Scientist: The target is a glutaredoxin family protein from Treponema putidum: MKFDMDKIRIEVYTMTTCPHCPPVKAYCEDLPCSKVFFDETDPQFEERAKKLGVEWVPVVFVFSDKGERLGKYSSVEELKEAGF

The starting design is a 64-residue minibinder: GTKEKLIDLMYEVMEAAGRPGQPVPFSNEEDMIEALYRLLEDYKGPEAEEFYEKFLEILKEYLN

Predicted structure:
């Protein structure tokens, strides 16, 4: 599946204590789409994680410009396979 | 404690799934139970029944 980078927004969930999170975070930083990063320094992190079903980090959610959840990915490899 | 056992099983499941990372350590034990249940629903490997049995043992201890 190939996404229109101008019409999506990604949300990247990591934790500062997670040694496997930096590669996913770095990859997403370079993507040419709207993006936002959340980690446990945000006091709302736990509430956000519960709401989206984030059990394990890293994880990347993809949303349409209308807010529809289009995908959930957990590695650079998964992101590449999805067309990122 | 129950939370630590849930976290340990989460690591075991995700290691078997080949997903490096770490769990979100929800402060509420019921949220941790829900999180682990969701991971177990997604796990398709041969250890699925064994993981579920370990999960049930943790729940039995929690309910006592």
């Amino acid at each position: 599946m190939k996404f229109d980078m101008d019409k999506i927004r990604i949300e990247v969930y990591t934790m500062t204590t997670c040694p496997h999170c930096p590669p996913v975070k770095a990859y997403c930083e370079d993507l040419p789409c709207s993006k936002v990063f959340f980690d446990e320094t945000d006091p709302q992190f736990e509430e956000r994680a519960k709401k989206l079903g984030v059990e394990w980090v890293p994880v990347v959610f993809v949303f349409s410009d209308k807010g529809e959840r289009l995908g959930k990915y957990s590695s650079v490899e998964e992101l590449k396979e999805a067309g990122f | 404690g129950t939370k630590e056992k849930l976290i340990d099983l989460m690591y075991e499941v995700m290691e078997a799934a080949g997903r490096p990372g770490q769990p979100v350590p929800f402060s509420n034990e019921e949220d941790m139970i829900e999180a682990l249940y969701r991971l177990l629903e997604d796990y398709k490997g041969p250890e699925a029944e064994e993981f579920y049995e370990k999960f049930l043992e943790i729940l039995k201890e929690y309910l006592n």

How does it sit?

Colleague: The binder's loop from Arg19 to Ser27 lies across the target, with Gln22 and Val24 making backbone hydrogen bonds to target Val57 and Glu55. The binder's first two helices flank it, touching target Lys50, Glu55 and Trp56. All structures and binding outcomes here are computed predictions, not measurements.

Scientist: Take F26Y in the binder. Phe26 rests against target Glu46, Ala49 and Lys50. What does a hydroxyl do?

Colleague: The swap is predicted to be tolerated, ranking about level, so the starting design remains the current lead. Tyr26 keeps those contacts and hydrogen-bonds to the target backbone at Ala49, Lys50 and Val54. Those bonds may only repay the cost of taking the hydroxyl out of water.

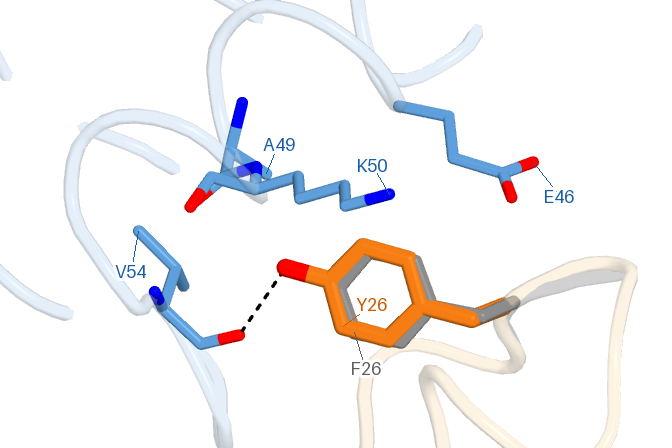
F26Y beside target Glu46, Ala49, Lys50 and Val54, with the old side chain gray, the new one orange and target residues blue. Here and below, any dashes link polar atoms that lie close in one sampled model; the description keeps to bonds found in a majority of the models.

Scientist: What about M10Y+Q22K? Met10, in the first helix, touches target Glu55. Gln22 lies against target Met15, Thr17 and Cys18, and hydrogen-bonds to Thr17 and the Val57 backbone.

Colleague: This mutant comes out far behind in the prediction, with no reliable placement on the target. A bulky ring in the helix or a positive charge in the loop could be responsible, but the pair leaves that open.

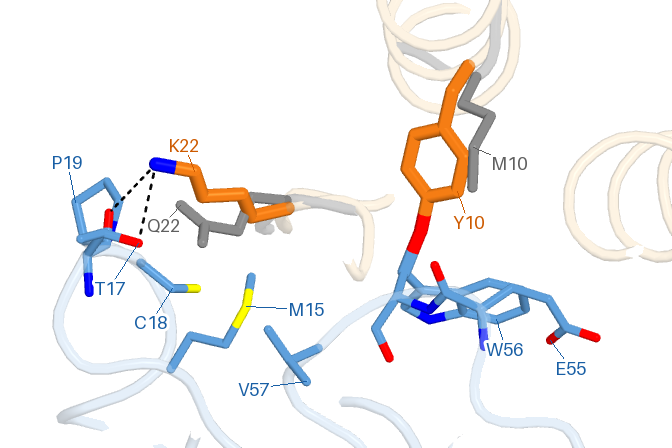
M10Y+Q22K with target Met15, Thr17, Cys18, Pro19, Glu55, Trp56 and Val57.

Scientist: And R19E+V24G? Arg19 hydrogen-bonds to target Trp56 and Ser74, while Val24 nestles against target Phe45, Val54 and Glu55.

Colleague: It is predicted to bind far worse, and its docking is uncertain. Glycine removes a hydrophobic side chain and probably loosens the loop, though the charge reversal at 19 may also contribute.

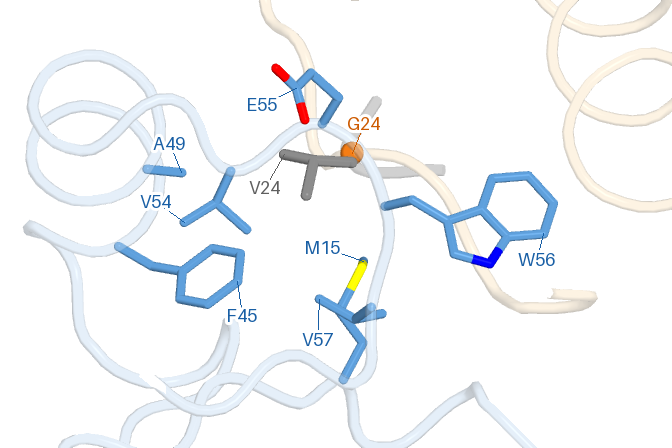
V24G laid onto the earlier design's pose, with target Met15, Phe45, Ala49, Val54, Glu55, Trp56 and Val57.

Scientist: In P23R+R38H, the loop's Pro23 starts against target Trp56, and the second helix's Arg38 against target Glu55. How does that fare?

Colleague: The modelled interaction gets weaker. Arg23 still touches Trp56 and His38 hydrogen-bonds to Glu55, while binder Met10 shifts from Glu55 to Trp56. The cost may lie in losing proline's rigidity, or arginine's positive charge near a glutamate.

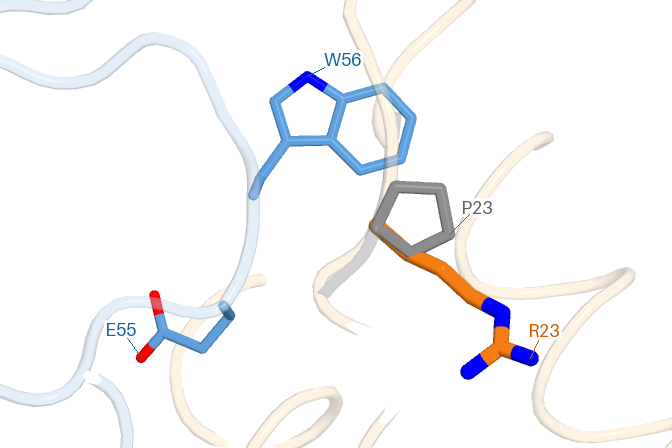
P23R with target Glu55 and Trp56.

Scientist: R19Y+V24I changes the arginine that bonds to target Trp56 and Ser74, and the valine beside target Phe45, Val54 and Glu55. What happens?

Colleague: It is superior by the score and becomes the current lead. Tyr19 lies against Trp56, giving up the hydrogen bonds. Ile24 keeps valine's contacts and also reaches target Trp56 and Val57, although binder Tyr11 and Pro23 ease away from Trp56. Fuller hydrophobic packing is a plausible reason, but neither swap can take the credit alone.

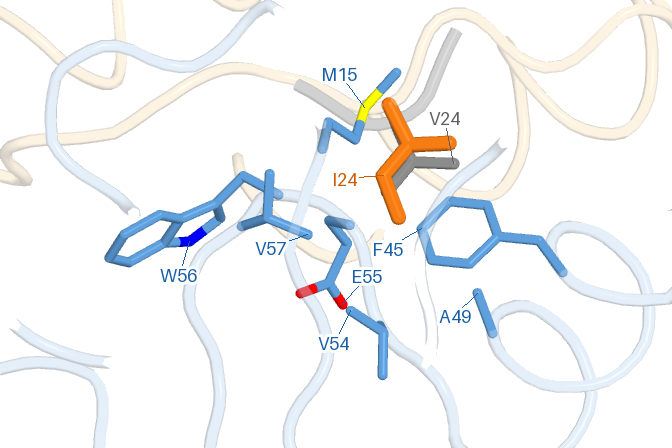
V24I with target Met15, Phe45, Ala49, Val54, Glu55, Trp56 and Val57.

Scientist: On that background, consider G21E. The loop's Gly21 only grazes target His20, Trp56, Val57 and Pro58.

Colleague: The swap is predicted to be very damaging, leaving no trustworthy binding mode. There may be no room for a side chain, or the loop may need a bend that glycine makes most easily.

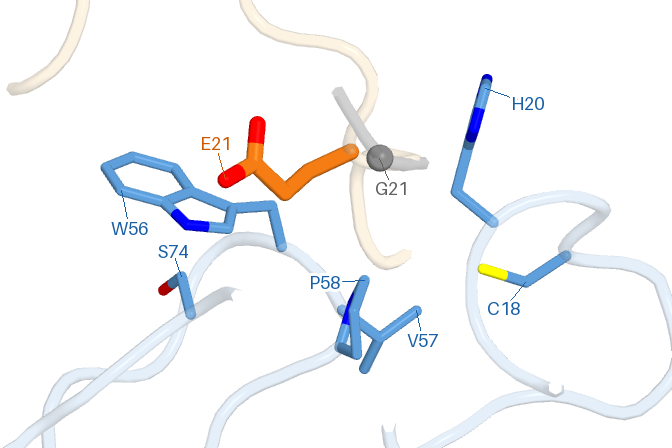
G21E with target Cys18, His20, Trp56, Val57, Pro58 and Ser74.

Scientist: And Q22E? In the current lead, Gln22 touches and hydrogen-bonds to target Thr17 and Cys18, besides its backbone bond to Val57.

Colleague: It comes out ahead in the prediction and is carried forward. Glu22 keeps the Val57 bond and sits against target Met15 and Cys18, without the bonds to Thr17 and Cys18. The contacts alone don't explain the gain. Perhaps a negative charge suits this cysteine-bearing loop, which would also fit the result for the mutant containing Lys22.

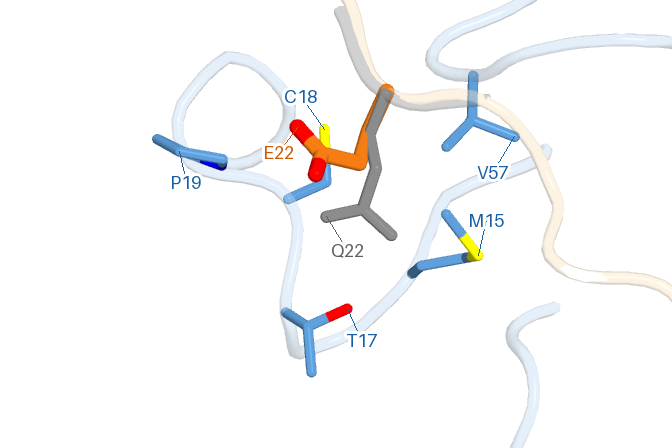
Q22E with target Met15, Thr17, Cys18, Pro19 and Val57.

Scientist: M14Y+P25F brings in aromatic rings. Met14, in the first helix, touches target Trp56, and the loop's Pro25 touches target Met15. What is the result?

Colleague: It is far inferior by the score. Tyr14 finds no lasting contact, Phe25 merely brushes target Glu46, and binder Met10 and Ala35 lose target Glu55. One or both rings probably fit poorly and displace the helices.

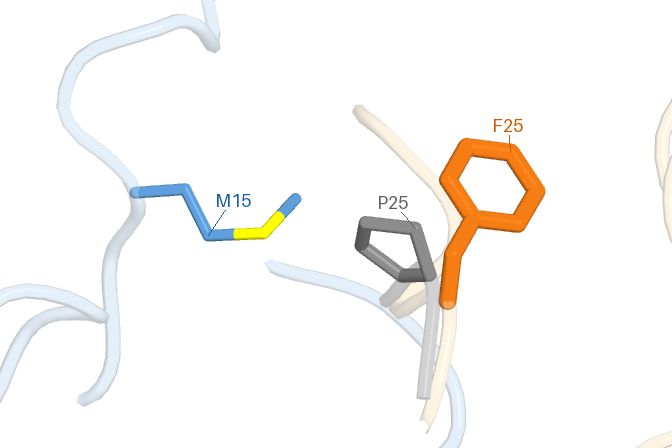
P25F with target Met15.

Scientist: What of P20T+A35E? Pro20 lies against target His20 and Trp56, and Ala35, in the second helix, against target Glu55.

Colleague: The modelled interaction gets much weaker. Thr20 keeps only His20, and Glu35 puts a negative charge right beside Glu55. Repulsion is a likely cause, though the threonine may share the blame.

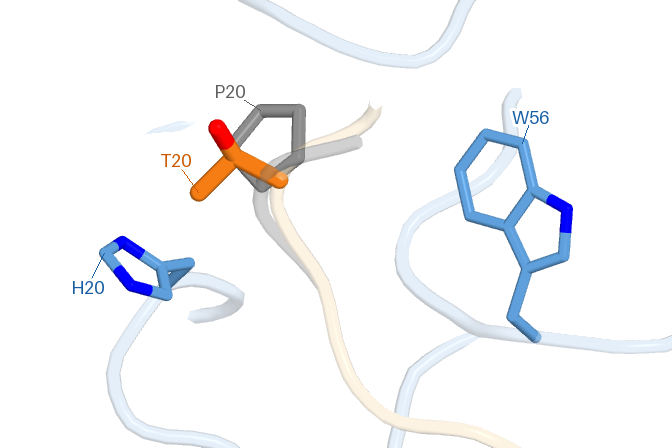
P20T with target His20 and Trp56.

Scientist: Then P20E+F26Y, with Pro20 again starting against target His20 and Trp56, and Phe26 against target Glu46 and Ala49?

Colleague: It is predicted to bind better and becomes the current lead. Glu20 touches only His20. Tyr26 adds contact with target Lys50 and hydrogen-bonds to the backbone of Lys50 and Val54, while binder Asp31 is no longer close to the like-charged Glu46. The hydroxyl may secure this end of the loop, but F26Y alone was neutral in the starting design, so the gain may depend on Glu20 or the swaps already adopted.

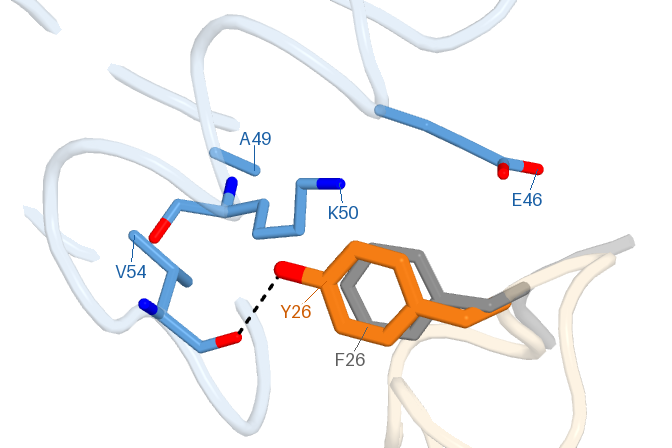
F26Y with target Glu46, Ala49, Lys50 and Val54.

Scientist: K60E reverses a charge in the third helix, where Lys60 has no regular contact with the target. Does it matter?

Colleague: It comes out level in the prediction, and the current lead stands. Glu60 also stays clear of the target, presumably too far away for its charge to count.

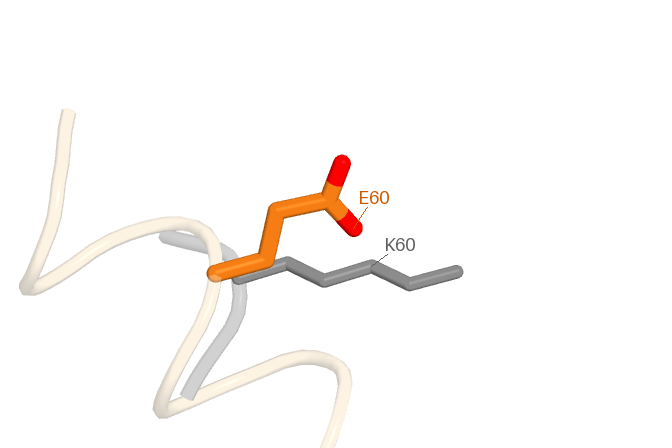
K60E, with no target residue close enough to draw.

Scientist: How about E20P+N64Q? Glu20 touches target His20, and Asn64, at the chain's end, is away from the interface.

Colleague: It is about equal by the score and isn't kept. Pro20 touches target His20 and regains Trp56, while Gln64 makes no lasting contact. This suggests that glutamate at 20 is dispensable and that Tyr26 contributed to the earlier gain.

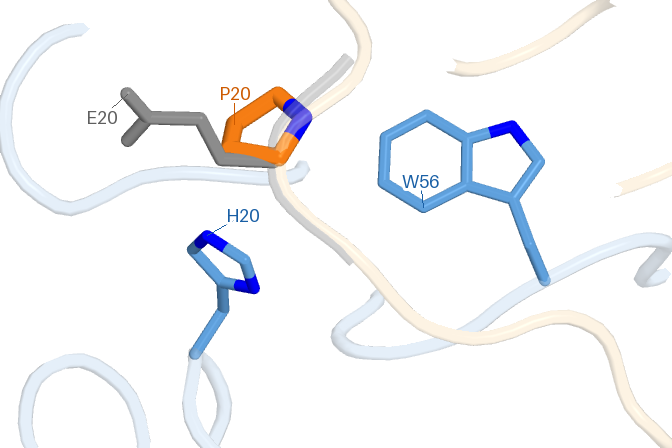
E20P with target His20 and Trp56.

Scientist: And T2I, at the start of the first helix, where Thr2 has no steady partner on the target?

Colleague: It is predicted to be tolerated, with no real gain, so Thr2 stays. Ile2 likewise remains off the interface, which probably explains the indifference.

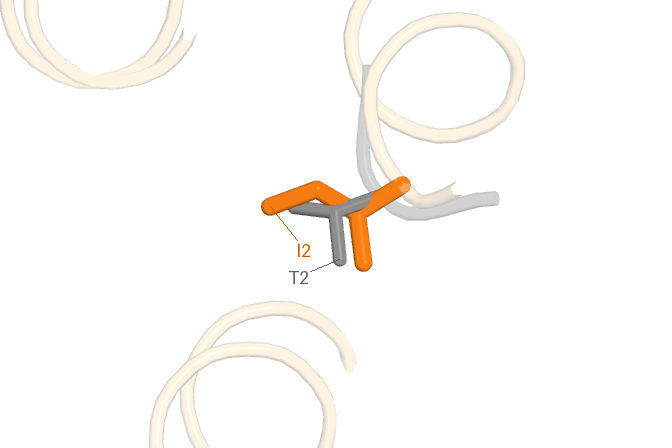
T2I, with no target residue near enough to show.

Scientist: In S27A+L39Q, Ser27 starts with backbone and side-chain hydrogen bonds to target Glu46. Leu39, in the second helix, skims target Glu55 and Trp56. How does it do?

Colleague: It is predicted to bind much worse. Ala27 hardly reaches Glu46, and binder Arg38 loses Glu55. Gln39 does settle against Glu55 and Trp56, and binder Tyr19 gains target Ser74 and Glu78. Losing the serine's bonds may let the binder shift in a way those contacts cannot repay, although Gln39 could also drive the shift.

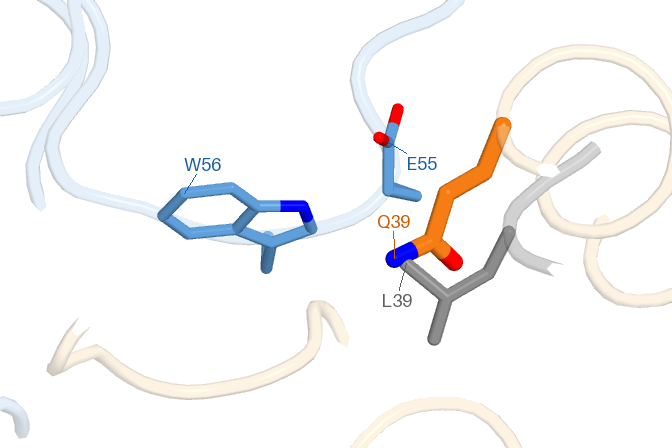
L39Q with target Glu55 and Trp56.

Scientist: G21L puts a hydrophobic side chain where Gly21 lightly touches target His20, Trp56, Val57 and Pro58. What then?

Colleague: It comes out far behind in the prediction, without a dependable pose. Leucine and glutamate having the same effect points to space or backbone shape as the constraint, more than polarity.

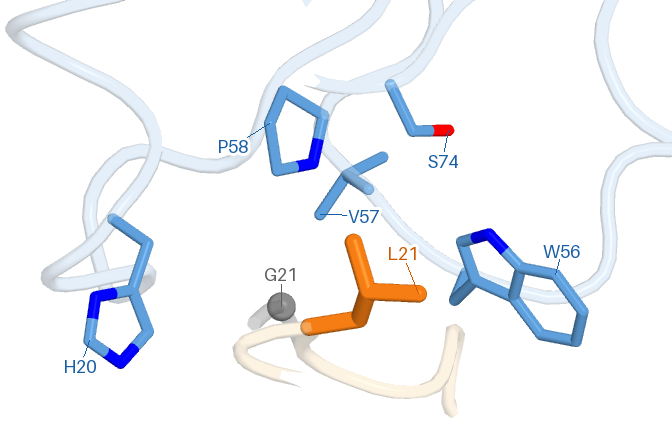
G21L with target His20, Trp56, Val57, Pro58 and Ser74.

Scientist: And E20I+I24N? Glu20 touches target His20. Ile24 sits among target Phe45, Val54 and Val57, with a backbone bond to Glu55.

Colleague: The pair is predicted to be severely damaging, and no convincing complex forms. A polar amide probably suits that hydrophobic patch badly, consistent with the mutant containing Gly24, but Ile20 cannot be ruled out.

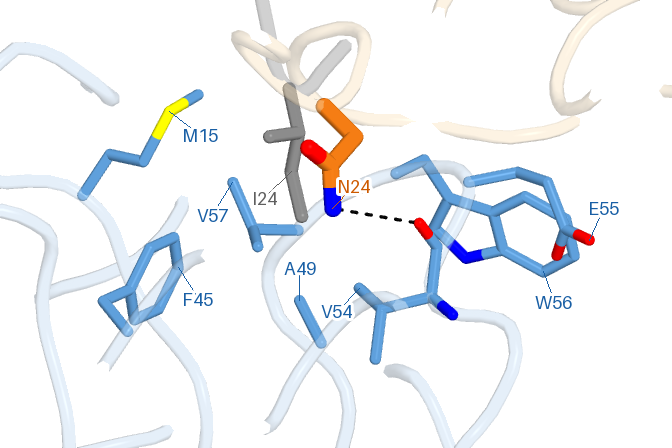
I24N with target Met15, Phe45, Ala49, Val54, Glu55, Trp56 and Val57.

Scientist: What about P23A? Pro23 now makes only glancing contact with target Met15, Glu55 and Trp56.

Colleague: It is far inferior by the score, and its position on the target becomes uncertain. The proline ring probably shapes the backbone between binder residues 22 and 24, which both bond to the target. The mutant containing Arg23 also fell behind, though less sharply.

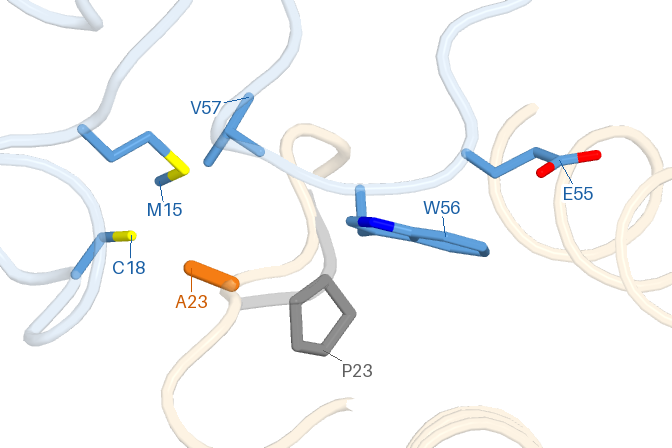
P23A with target Met15, Cys18, Glu55, Trp56 and Val57.

Scientist: Which design is best overall?

Colleague: The one carrying R19Y+P20E+Q22E+V24I+F26Y. It is predicted to bind far better than the start, with a confidently modelled interface. Its sequence is: GTKEKLIDLMYEVMEAAGYEGEPIPYSNEEDMIEALYRLLEDYKGPEAEEFYEKFLEILKEYLN

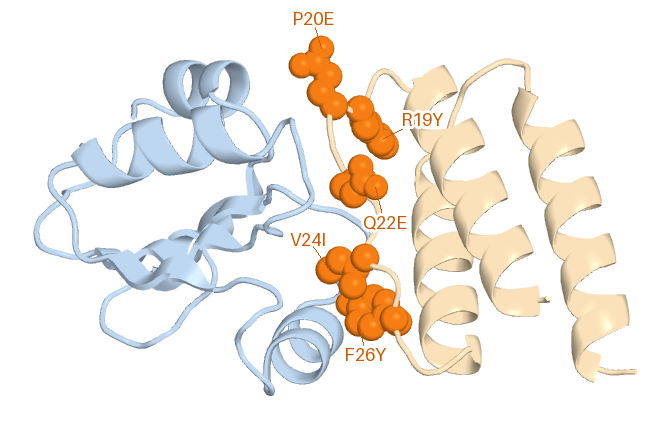
The whole final complex, with the target pale blue, the binder pale orange and side chains that differ from the start as orange spheres.

Scientist: So what does this target want from a binder?

Colleague: The predictions favor a well-shaped loop whose backbone bonds to target Val57 and Glu55 from binder positions 22 and 24. Single swaps give the clearest support for glycine at 21, proline at 23, and glutamate at 22 beside target Met15 and Cys18.

Paired swaps suggest the rest. They favor a hydrophobic side chain such as isoleucine at 24 against target Phe45, Val54 and Val57, tyrosine at 19 against Trp56, tyrosine at 26 bonding to the backbone of Lys50 and Val54, and serine at 27 bonding to Glu46. Binder position 20 accepts proline or glutamate, and the swaps at 2, 60 and 64 make little apparent difference.

The predictions argue against adding a side chain at binder position 21 or replacing its Pro23. Less certainly, they disfavor glycine or a polar residue at 24, lysine at 22, aromatic rings at 10, 14 or 25, and a negative charge at 35 next to target Glu55.